# Shaping a helical minibinder against MraZ

A phenylalanine near the C-terminal end of MraZ, a transcriptional regulator from Bacteroidota, offers its ring to a binder alongside a run of leucine and valine side chains. We follow a three-helix, 69-residue minibinder as it is edited against this site. All structures and effects described here are computed expectations, and real binding may differ.

Target sequence: MAFRQLLGEYDCKLDAKGRMRLPSGLINQLGEGEKHTLVINRGFEKCLVLYPEDVWKKISGEIDALNIYNRKNRNFARYFYRGAQELTMDSADRILLPKRLMEYAGIENEVILSAYNGRIEVWAQDEYDQMMEDEPMDFSDLADEVLGKIGQNSEE

Starting binder: MIRSLKNIVAPLNDPEDRALLERFVELLRRDAGLDPESDDEEDQQRFNEAMHEFLRFIRKRRLRKKREQ

Structure prediction before any mutation:
Amino acid sequence: MAFRQLLGEYDCKLDAKGRMRLPSGLINQLGEGEKHTLVINRGFEKCLVLYPEDVWKKISGEIDALNIYNRKNRNFARYFYRGAQELTMDSADRILLPKRLMEYAGIENEVILSAYNGRIEVWAQDEYDQMMEDEPMDFSDLADEVLGKIGQNSEE
Amino acid sequence: MIRSLKNIVAPLNDPEDRALLERFVELLRRDAGLDPESDDEEDQQRFNEAMHEFLRFIRKRRLRKKREQ
Repeated sequence: MAFRQLLGEYDCKLDAKGRMRLPSGLINQLGEGEKHTLVINRGFEKCLVLYPEDVWKKISGEIDALNIYNRKNRNFARYFYRGAQELTMDSADRILLPKRLMEYAGIENEVILSAYNGRIEVWAQDEYDQMMEDEPMDFSDLADEVLGKIGQNSEE
Repeated sequence: MIRSLKNIVAPLNDPEDRALLERFVELLRRDAGLDPESDDEEDQQRFNEAMHEFLRFIRKRRLRKKREQ
């Protein structure tokens, strides 16, 4: 089963209560119906991750399949689930970021949403922009990097 | 797929960014053999990975323009 093809980068702002409106581009990709339930968790970097419910169920199913008699697996599963929280979009397409998660990611006001690989990363704008320091600068650099990676994969 | 991509990166209001998107998608099709309309799962994944890099490139361009203002 393939993950959703989420893609996009969006500038967002939190209101005074810590809510942000999800961009219509992301809402359209999440699909129709009554499923505006998301799961938010800590990222492995200084960011948060929003999972669509179907993606979350798949990932959590993989964690639940770990051998619980292994101490490292139990510790990881406990750590992973302790940070996770269900969020529901309100009628204005807003979600409320939990304060503990905002503190973890250094999020105060300005947020970047980066959708990739079936999930949405949530970054403080300053953290995200600082991460961009080491990326290609012009179109030729971008083309060389992308075509080089594709060529490496094709040789396998 | 191109129409969908324009809606995903909101807003691509700068005509240069739109032209770069069109140019990049054409590069992927012609030089990498990645068809944005392919039903193949591996092609779709490679296309999304490439587009993720493109969006980062666009972000760098926007940051550079802000610094120069």

Each candidate is made from the template, meaning the best design so far, and compared with it. Residues belong to the binder unless identified as the target's.

## Candidate 1: Q44T, F54W, R59K, L63R

All four edits lie in helix 3. Q44 grazes target Q5, F54 touches target L142, and L63 rests on target D129 and M132. R59 forms salt bridges with target E9, D11 and D129.

Predicted affinity falls sharply, and no reliable binding pose emerges. Lysine may be unable to span the acidic cluster as arginine does, but the other edits could also be responsible.

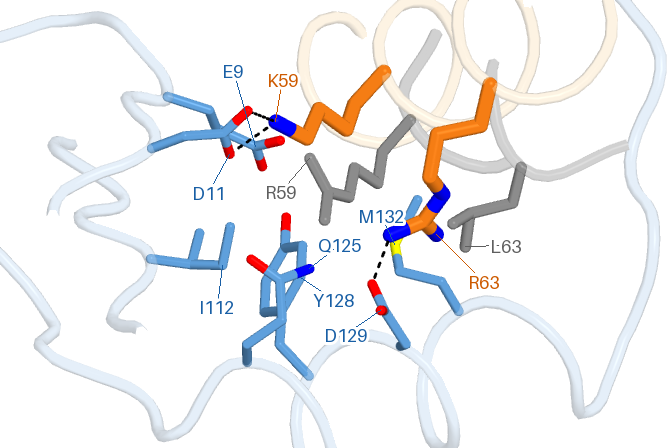
R59K and L63R near target E9, D11, D129 and M132, with old side chains gray, new ones orange and target residues blue. Throughout, dashed lines are the polar contacts of just the one model drawn; some don't hold up in repeat predictions, and the text doesn't count them.

## Candidate 2: L20V, F24Y, F54S, K60M

In helix 2, L20 meets target F139, and F24 covers target F139, L142 and V146. In helix 3, F54 touches target L142, while K60 hydrogen-bonds to the target backbone at M132 and E135.

This candidate is a poorer predicted binder, and its placement is uncertain. Smaller or more polar side chains plausibly suit the nonpolar patch less well.

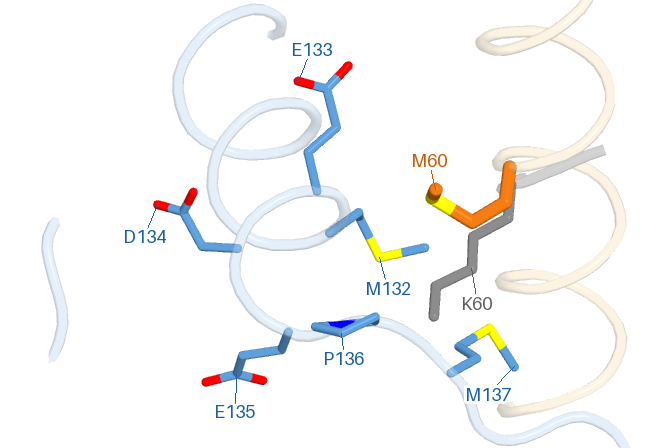
K60M beside target residues M132 through M137.

## Candidate 3: H52L

H52, in helix 3, lies against the ring of target Y116.

Predicted affinity is essentially unchanged, so the template keeps histidine. Leucine contacts the same tyrosine, suggesting that this position needs neither an aromatic ring nor polar atoms.

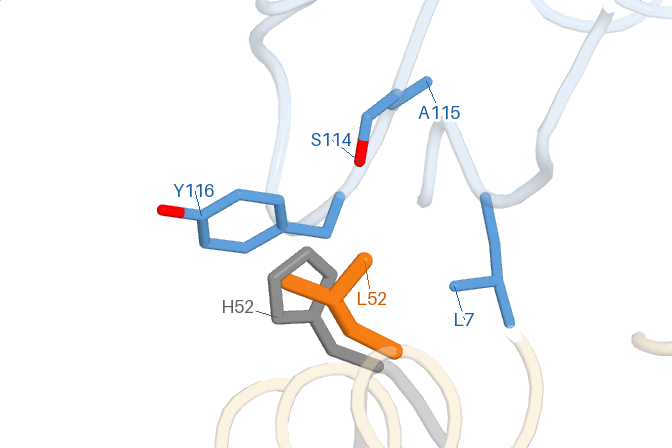
H52L with target L7, S114, A115 and Y116.

## Candidate 4: L63K

L63, late in helix 3, sits against target D129 and M132.

The edit is computed to be neutral and is not kept. Lysine forms a salt bridge with target D129 but leaves target M132, and F54 loses its contact with target L142. The new charge pair may merely offset the lost packing.

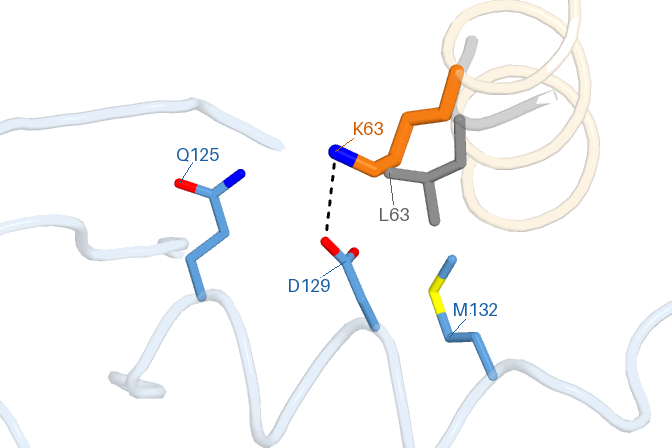
L63K with target Q125, D129 and M132.

## Candidate 5: L5Q

L5, in helix 1, has no consistent contact with the target.

Predicted affinity increases, and L5Q enters the template. The glutamine only brushes target Q5. However, N48 now hydrogen-bonds to that residue's backbone and lies against target Q5 and Y116, while E49 leaves target Y116 and F54 loosens from target L142. The benefit may be indirect, arising from a small reseating of helix 3.

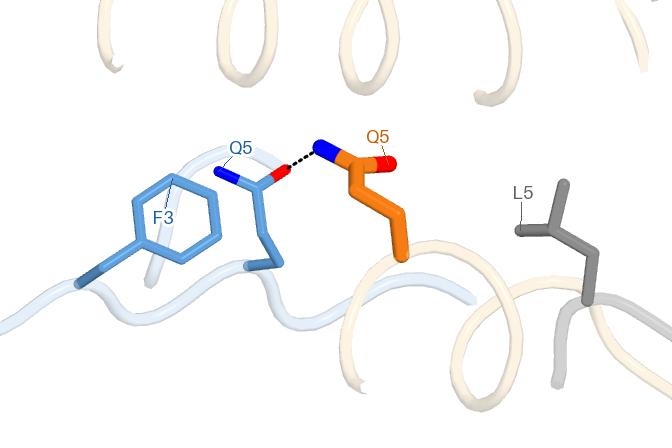
L5Q near target F3 and Q5, with the old binder laid onto the new pose.

## Candidate 6: N13L, D17E, R23E, D31K

N13, in a loop, and D17, in helix 2, lack lasting target contacts. Further along helix 2, R23 touches target F139 and D31 touches target L147.

The result is a large predicted gain, and all four edits are carried forward. E23 and K31 keep the same partners, while L13 and E17 stay off the interface. L12 newly settles on target G8 and Y10, although some contacts disappear, including that of L34 with target I150. These shifts do not single out a responsible edit.

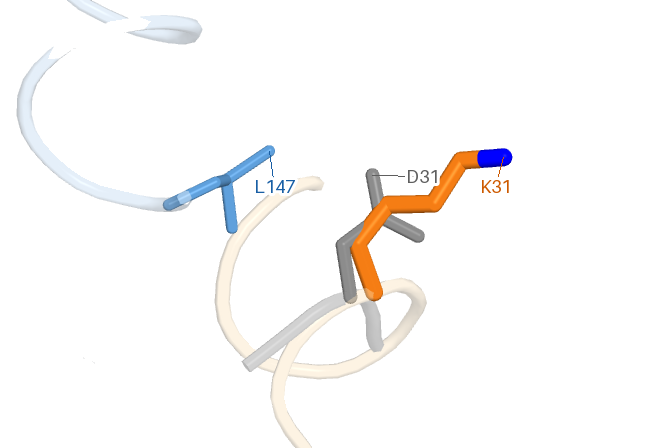
D31K beside target L147.

## Candidate 7: Q5V, E23H, N48L, H52T

Binder Q5 skims target Q5 and L7, E23 meets target F139, and H52 meets target Y116. N48, in helix 3, hydrogen-bonds to the target backbone at Q5, L6 and N117.

Predicted affinity decreases greatly, with no dependable pose. Leucine's side chain cannot make the amide's hydrogen bonds, which is one possible cause among the four edits.

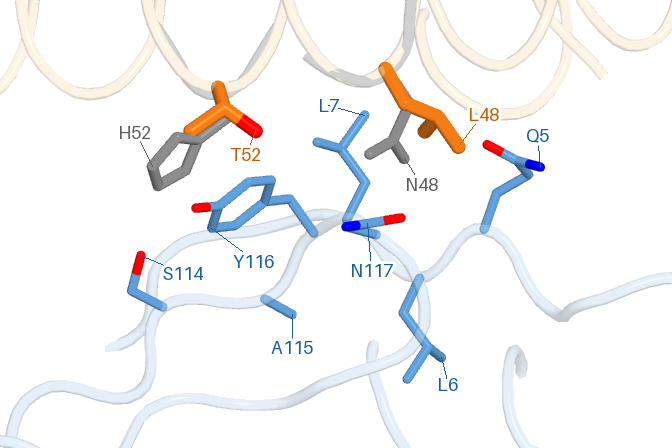
N48L and H52T near target Q5, L6, Y116 and N117, with the variant laid onto the earlier pose.

## Candidate 8: Q44I, Q45V, R56D, R59Q

Along helix 3, Q44 grazes target Q5, Q45 hydrogen-bonds to target N117, R56 lies on target M132, and R59 engages the acidic cluster.

The combination is computed to be strongly unfavorable. The binder adopts a different pose, with V45 on target K72, Q59 bonding to the target backbone at F44 and E45, and D56 near the like-charged target E45. Removing both arginines probably weakens attraction to the original acidic surface.

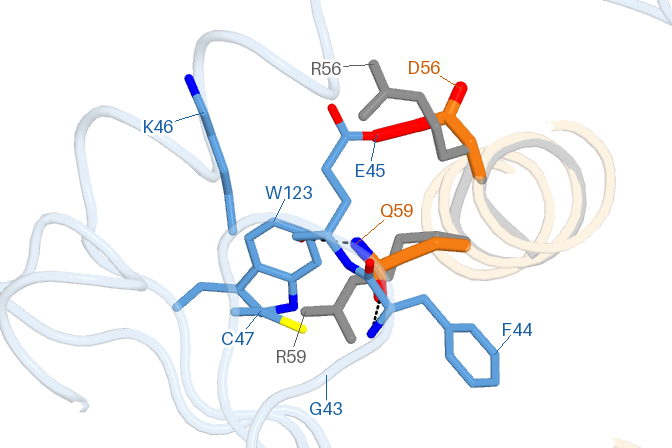
R59Q and R56D near target F44, E45 and W123, with the old binder laid onto the new pose.

## Candidate 9: H52W

This edit enlarges the ring that helix 3 presents to target Y116.

A large predicted loss follows. Tryptophan still touches the tyrosine, but N48 loses its backbone bonds to target Q5 and N117, and R59 loses its salt bridge to target E9. Since leucine is tolerated here, excess bulk is the likely problem.

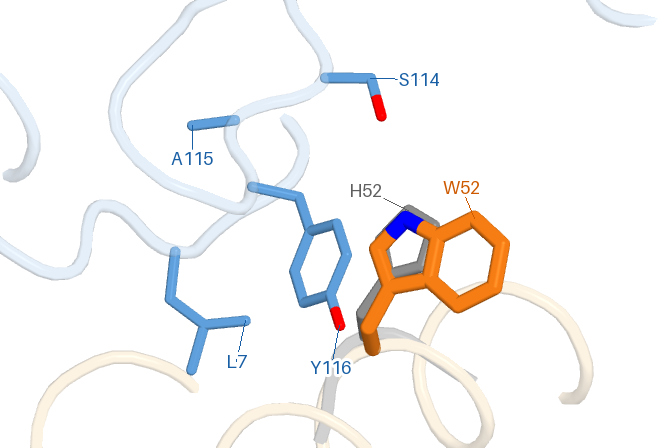
H52W with target L7, S114, A115 and Y116.

## Candidate 10: F54I

In the current template, F54 of helix 3 makes only glancing contact with target L142.

Predicted affinity falls steeply, and the binder has no well-defined placement. So faint a contact does not explain this. The ring may support the binder's own fold, which would also fit the losses in candidates carrying F54W and F54S.

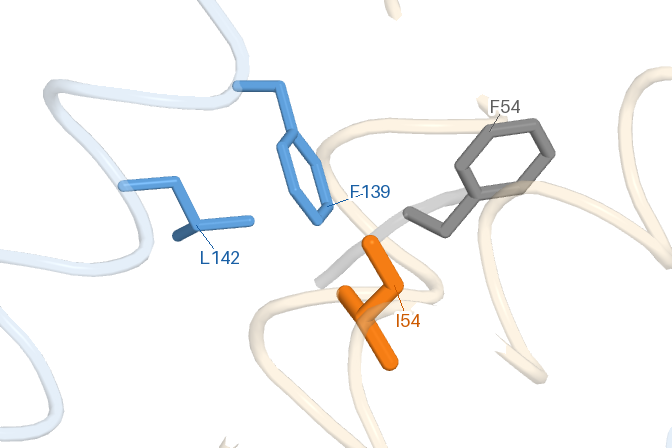
F54I near target F139 and L142.

## Candidate 11: V9F, L20R, A32M, R46N

V9 in helix 1 contacts target L7, and L20 lightly meets target F139. A32 in helix 2 and R46 in helix 3 both touch target I150.

This is a much poorer predicted binder, without a trustworthy pose. Crowding at positions 9 and 32, or a charge beside the target's phenylalanine, could contribute.

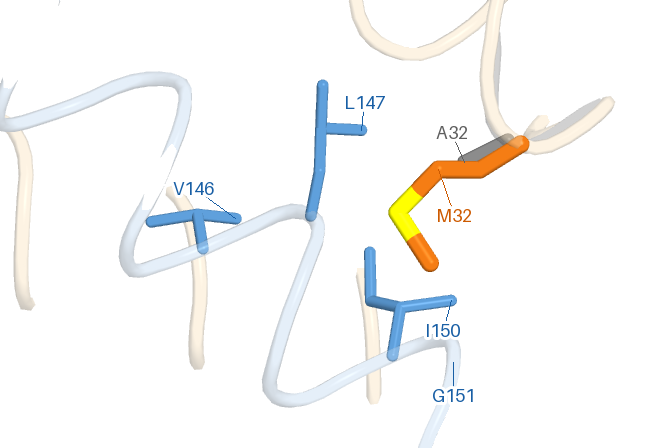
A32M near target V146, L147 and I150, with the variant laid onto the earlier pose.

## Candidate 12: K31L, Q44S, E53H, F57L

K31 touches target L147 and Q44 skims target Q5. In helix 3, E53 meets target V146 and pairs with target K149, while F57 nestles among target M137, D138, F139 and L142.

Predicted affinity decreases. S44 hydrogen-bonds to target Q5, but L31, H53 and L57 all lack stable contacts. The binder's hold on the target's C-terminal helix appears to loosen, despite a new salt bridge from R56 to target E135.

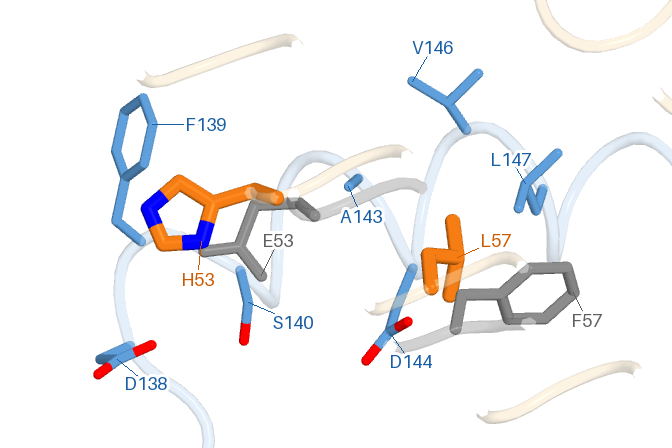
F57L and E53H near target D138, F139, A143 and V146.

## Candidate 13: K6Q, L20I, E49I, E53D

K6 in helix 1 and E49 in helix 3 have no regular target partners, and L20 just reaches target F139. E53 pairs with target K149 but also lies near the acidic target E145.

Predicted affinity rises, and this candidate becomes the template. I20 rests on target F139, and I49 on target K149 and I150. D53 retains both the salt bridge and the like-charged neighbor. K31 and R46 gain hydrogen bonds to the target backbone at N153 and I150, respectively. Added nonpolar packing plausibly helps, though no edit is tested alone.

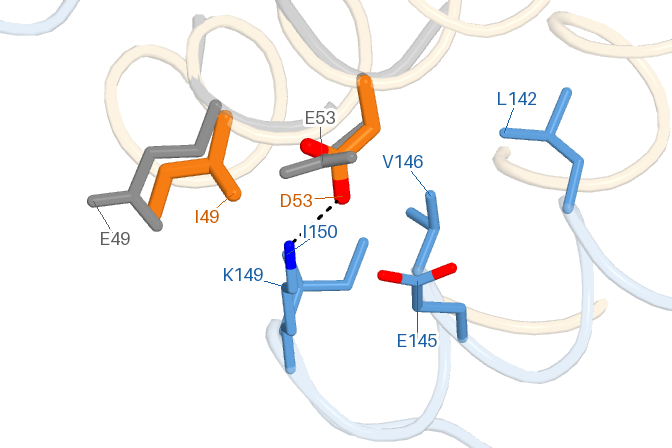
E53D and E49I with target E145, V146, K149 and I150.

## Candidate 14: R59F

Besides its salt bridges to target E9, D11 and D129, R59 lies along target I112, Y128 and M132.

The edit is computed to be highly unfavorable. Phenylalanine contacts target Y128, D129 and M132 but forms no salt bridges. This isolated change suggests that packing cannot replace arginine's charge and reach.

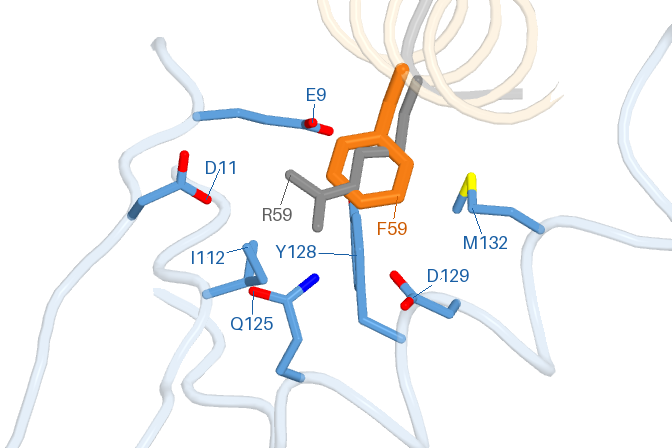
R59F among target E9, D11, Y128, D129 and M132.

## Candidate 15: A32L, Q45M, N48S, D53Y

A32 brushes the target's tail around I150, and Q45 grazes target Q5 and N117. N48 bonds to the target backbone at L6 and N117, and D53 pairs with target K149.

The outcome is a predicted loss. L32 gains firmer contact with target L147 and I150, and M45 skims target F3. However, S48 loses the backbone bonds, and Y53 touches target V146 and K149 without a salt bridge. The lost polar interactions may outweigh the extra packing.

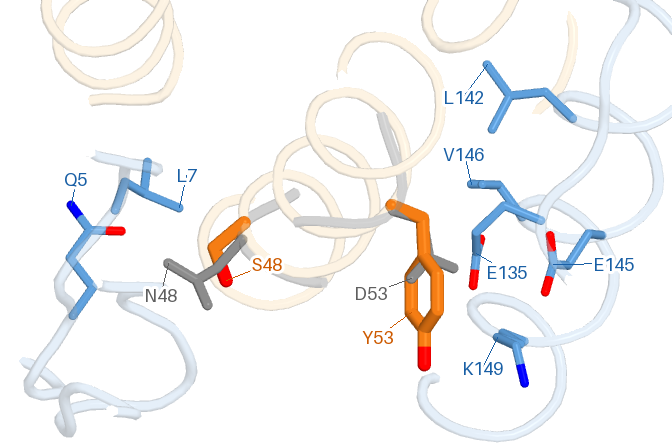
D53Y and N48S with target Q5, L7, V146 and K149.

## Candidate 16: F24M

From helix 2, F24 reaches target F139, L142 and V146.

Predicted affinity holds about level, and the template is unchanged. Methionine keeps the same partners, although R56 loses a salt bridge with target E121. Nonpolar bulk seems to matter more here than aromaticity.

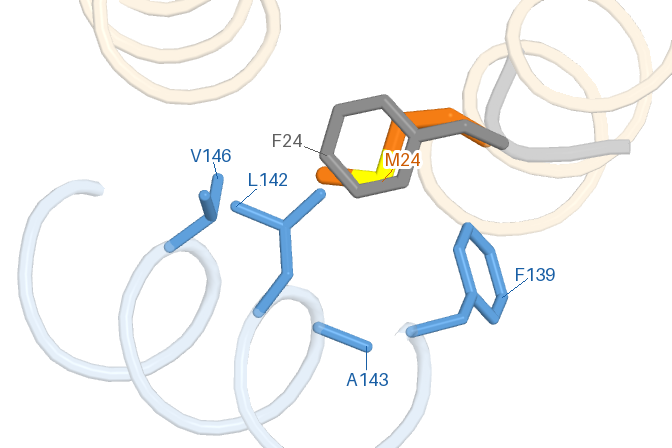
F24M against target F139, L142, A143 and V146.

## Candidate 17: N48Q

N48 sits against target Q5 and Y116 while bonding to the target backbone at L6 and N117.

There is no clear predicted gain or loss, so asparagine stays. Glutamine preserves those bonds and the tyrosine contact, suggesting that the amide matters more than its exact reach.

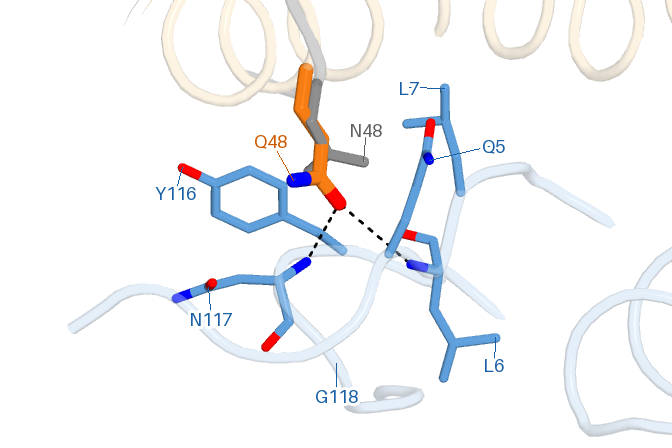
N48Q with target Q5, L6, Y116 and N117.

## Candidate 18: F24S, K31Y, G33Y, M51I

F24 covers the patch around target F139, and K31 contacts target L147 and N153. G33 lies in a loop without a target partner, while M51 in helix 3 touches target L7.

Predicted affinity decreases sharply. I51 keeps its contact, but S24 scarcely reaches target V146 and neither tyrosine engages. E23 and L27 also leave target F139. Helix 2 seems to pull away, possibly because serine cannot fill the space left by the ring.

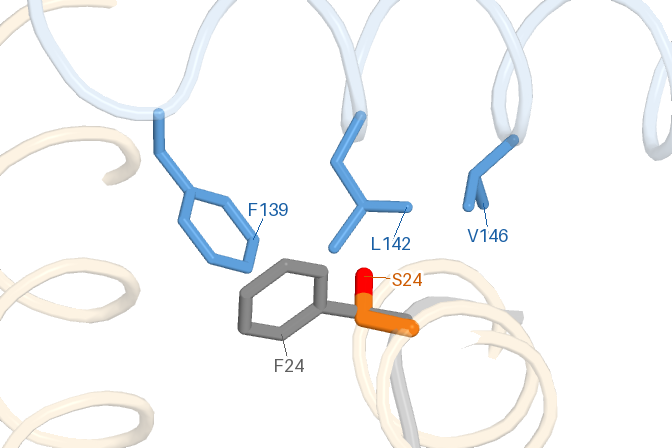
F24S near target F139, L142 and V146, with the old binder laid onto the new pose.

## Candidate 19: E23F, R46E, M51L, H52V

E23 touches target F139, and R46 hydrogen-bonds to the target backbone at I150 and G151. M51 and H52 meet target L7 and Y116, respectively.

The candidate is a far poorer predicted binder and cannot be placed reliably. Glutamate cannot donate arginine's hydrogen bonds, and valine may weaken helix 3, but the causes cannot be separated.

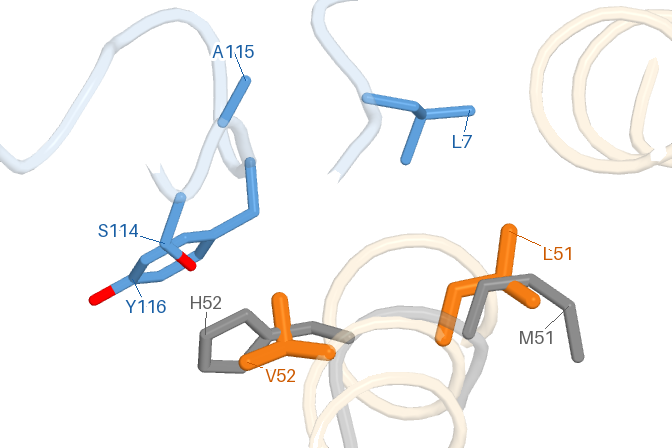
H52V and M51L near target L7 and Y116.

## The resulting design

The best design is candidate 13, a far better predicted binder than the start, with a confidently modelled interface. It carries L5Q, K6Q, N13L, D17E, L20I, R23E, D31K, E49I and E53D.

Final binder: MIRSQQNIVAPLLDPEERAILEEFVELLRRKAGLDPESDDEEDQQRFNIAMHDFLRFIRKRRLRKKREQ

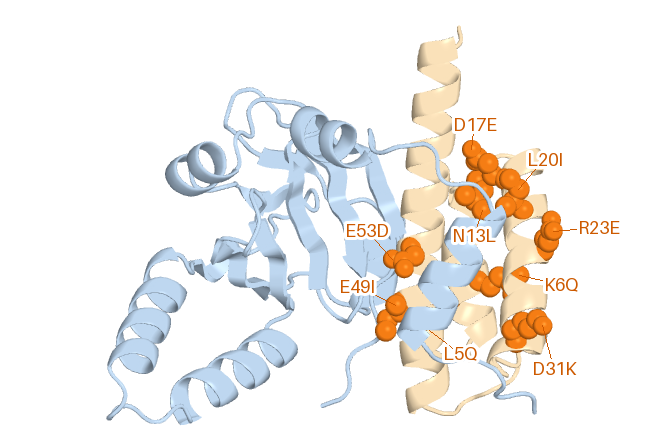
The final complex, with the target pale blue, the binder pale orange and side chains that differ from the start as orange spheres.

## What MraZ wants from a binder

The predictions favor nonpolar coverage of the target helix from F139 to I150, supplied by I20, F24, L27, I49 and F57. Position 24 accepts phenylalanine or methionine, while evidence for the others comes from contacts or grouped edits. I8, V9, L12 and M51 cover a second patch around target L7 and Y10.

Among polar contacts, the predictions favor arginine at 59 facing target E9, D11 and D129, and an amide at 48 reaching the target backbone. More tentatively, they favor an acid at 53 for target K149 and arginine at 46 for the target's tail. Position 52 suits a medium-sized histidine or leucine against target Y116.

Lightly contacting positions matter too: the predictions prefer glutamine to leucine at 5 and favor keeping phenylalanine at 54. The clearest changes to avoid are tryptophan at 52, isoleucine at 54, and trading the charge at 59 for a nonpolar ring.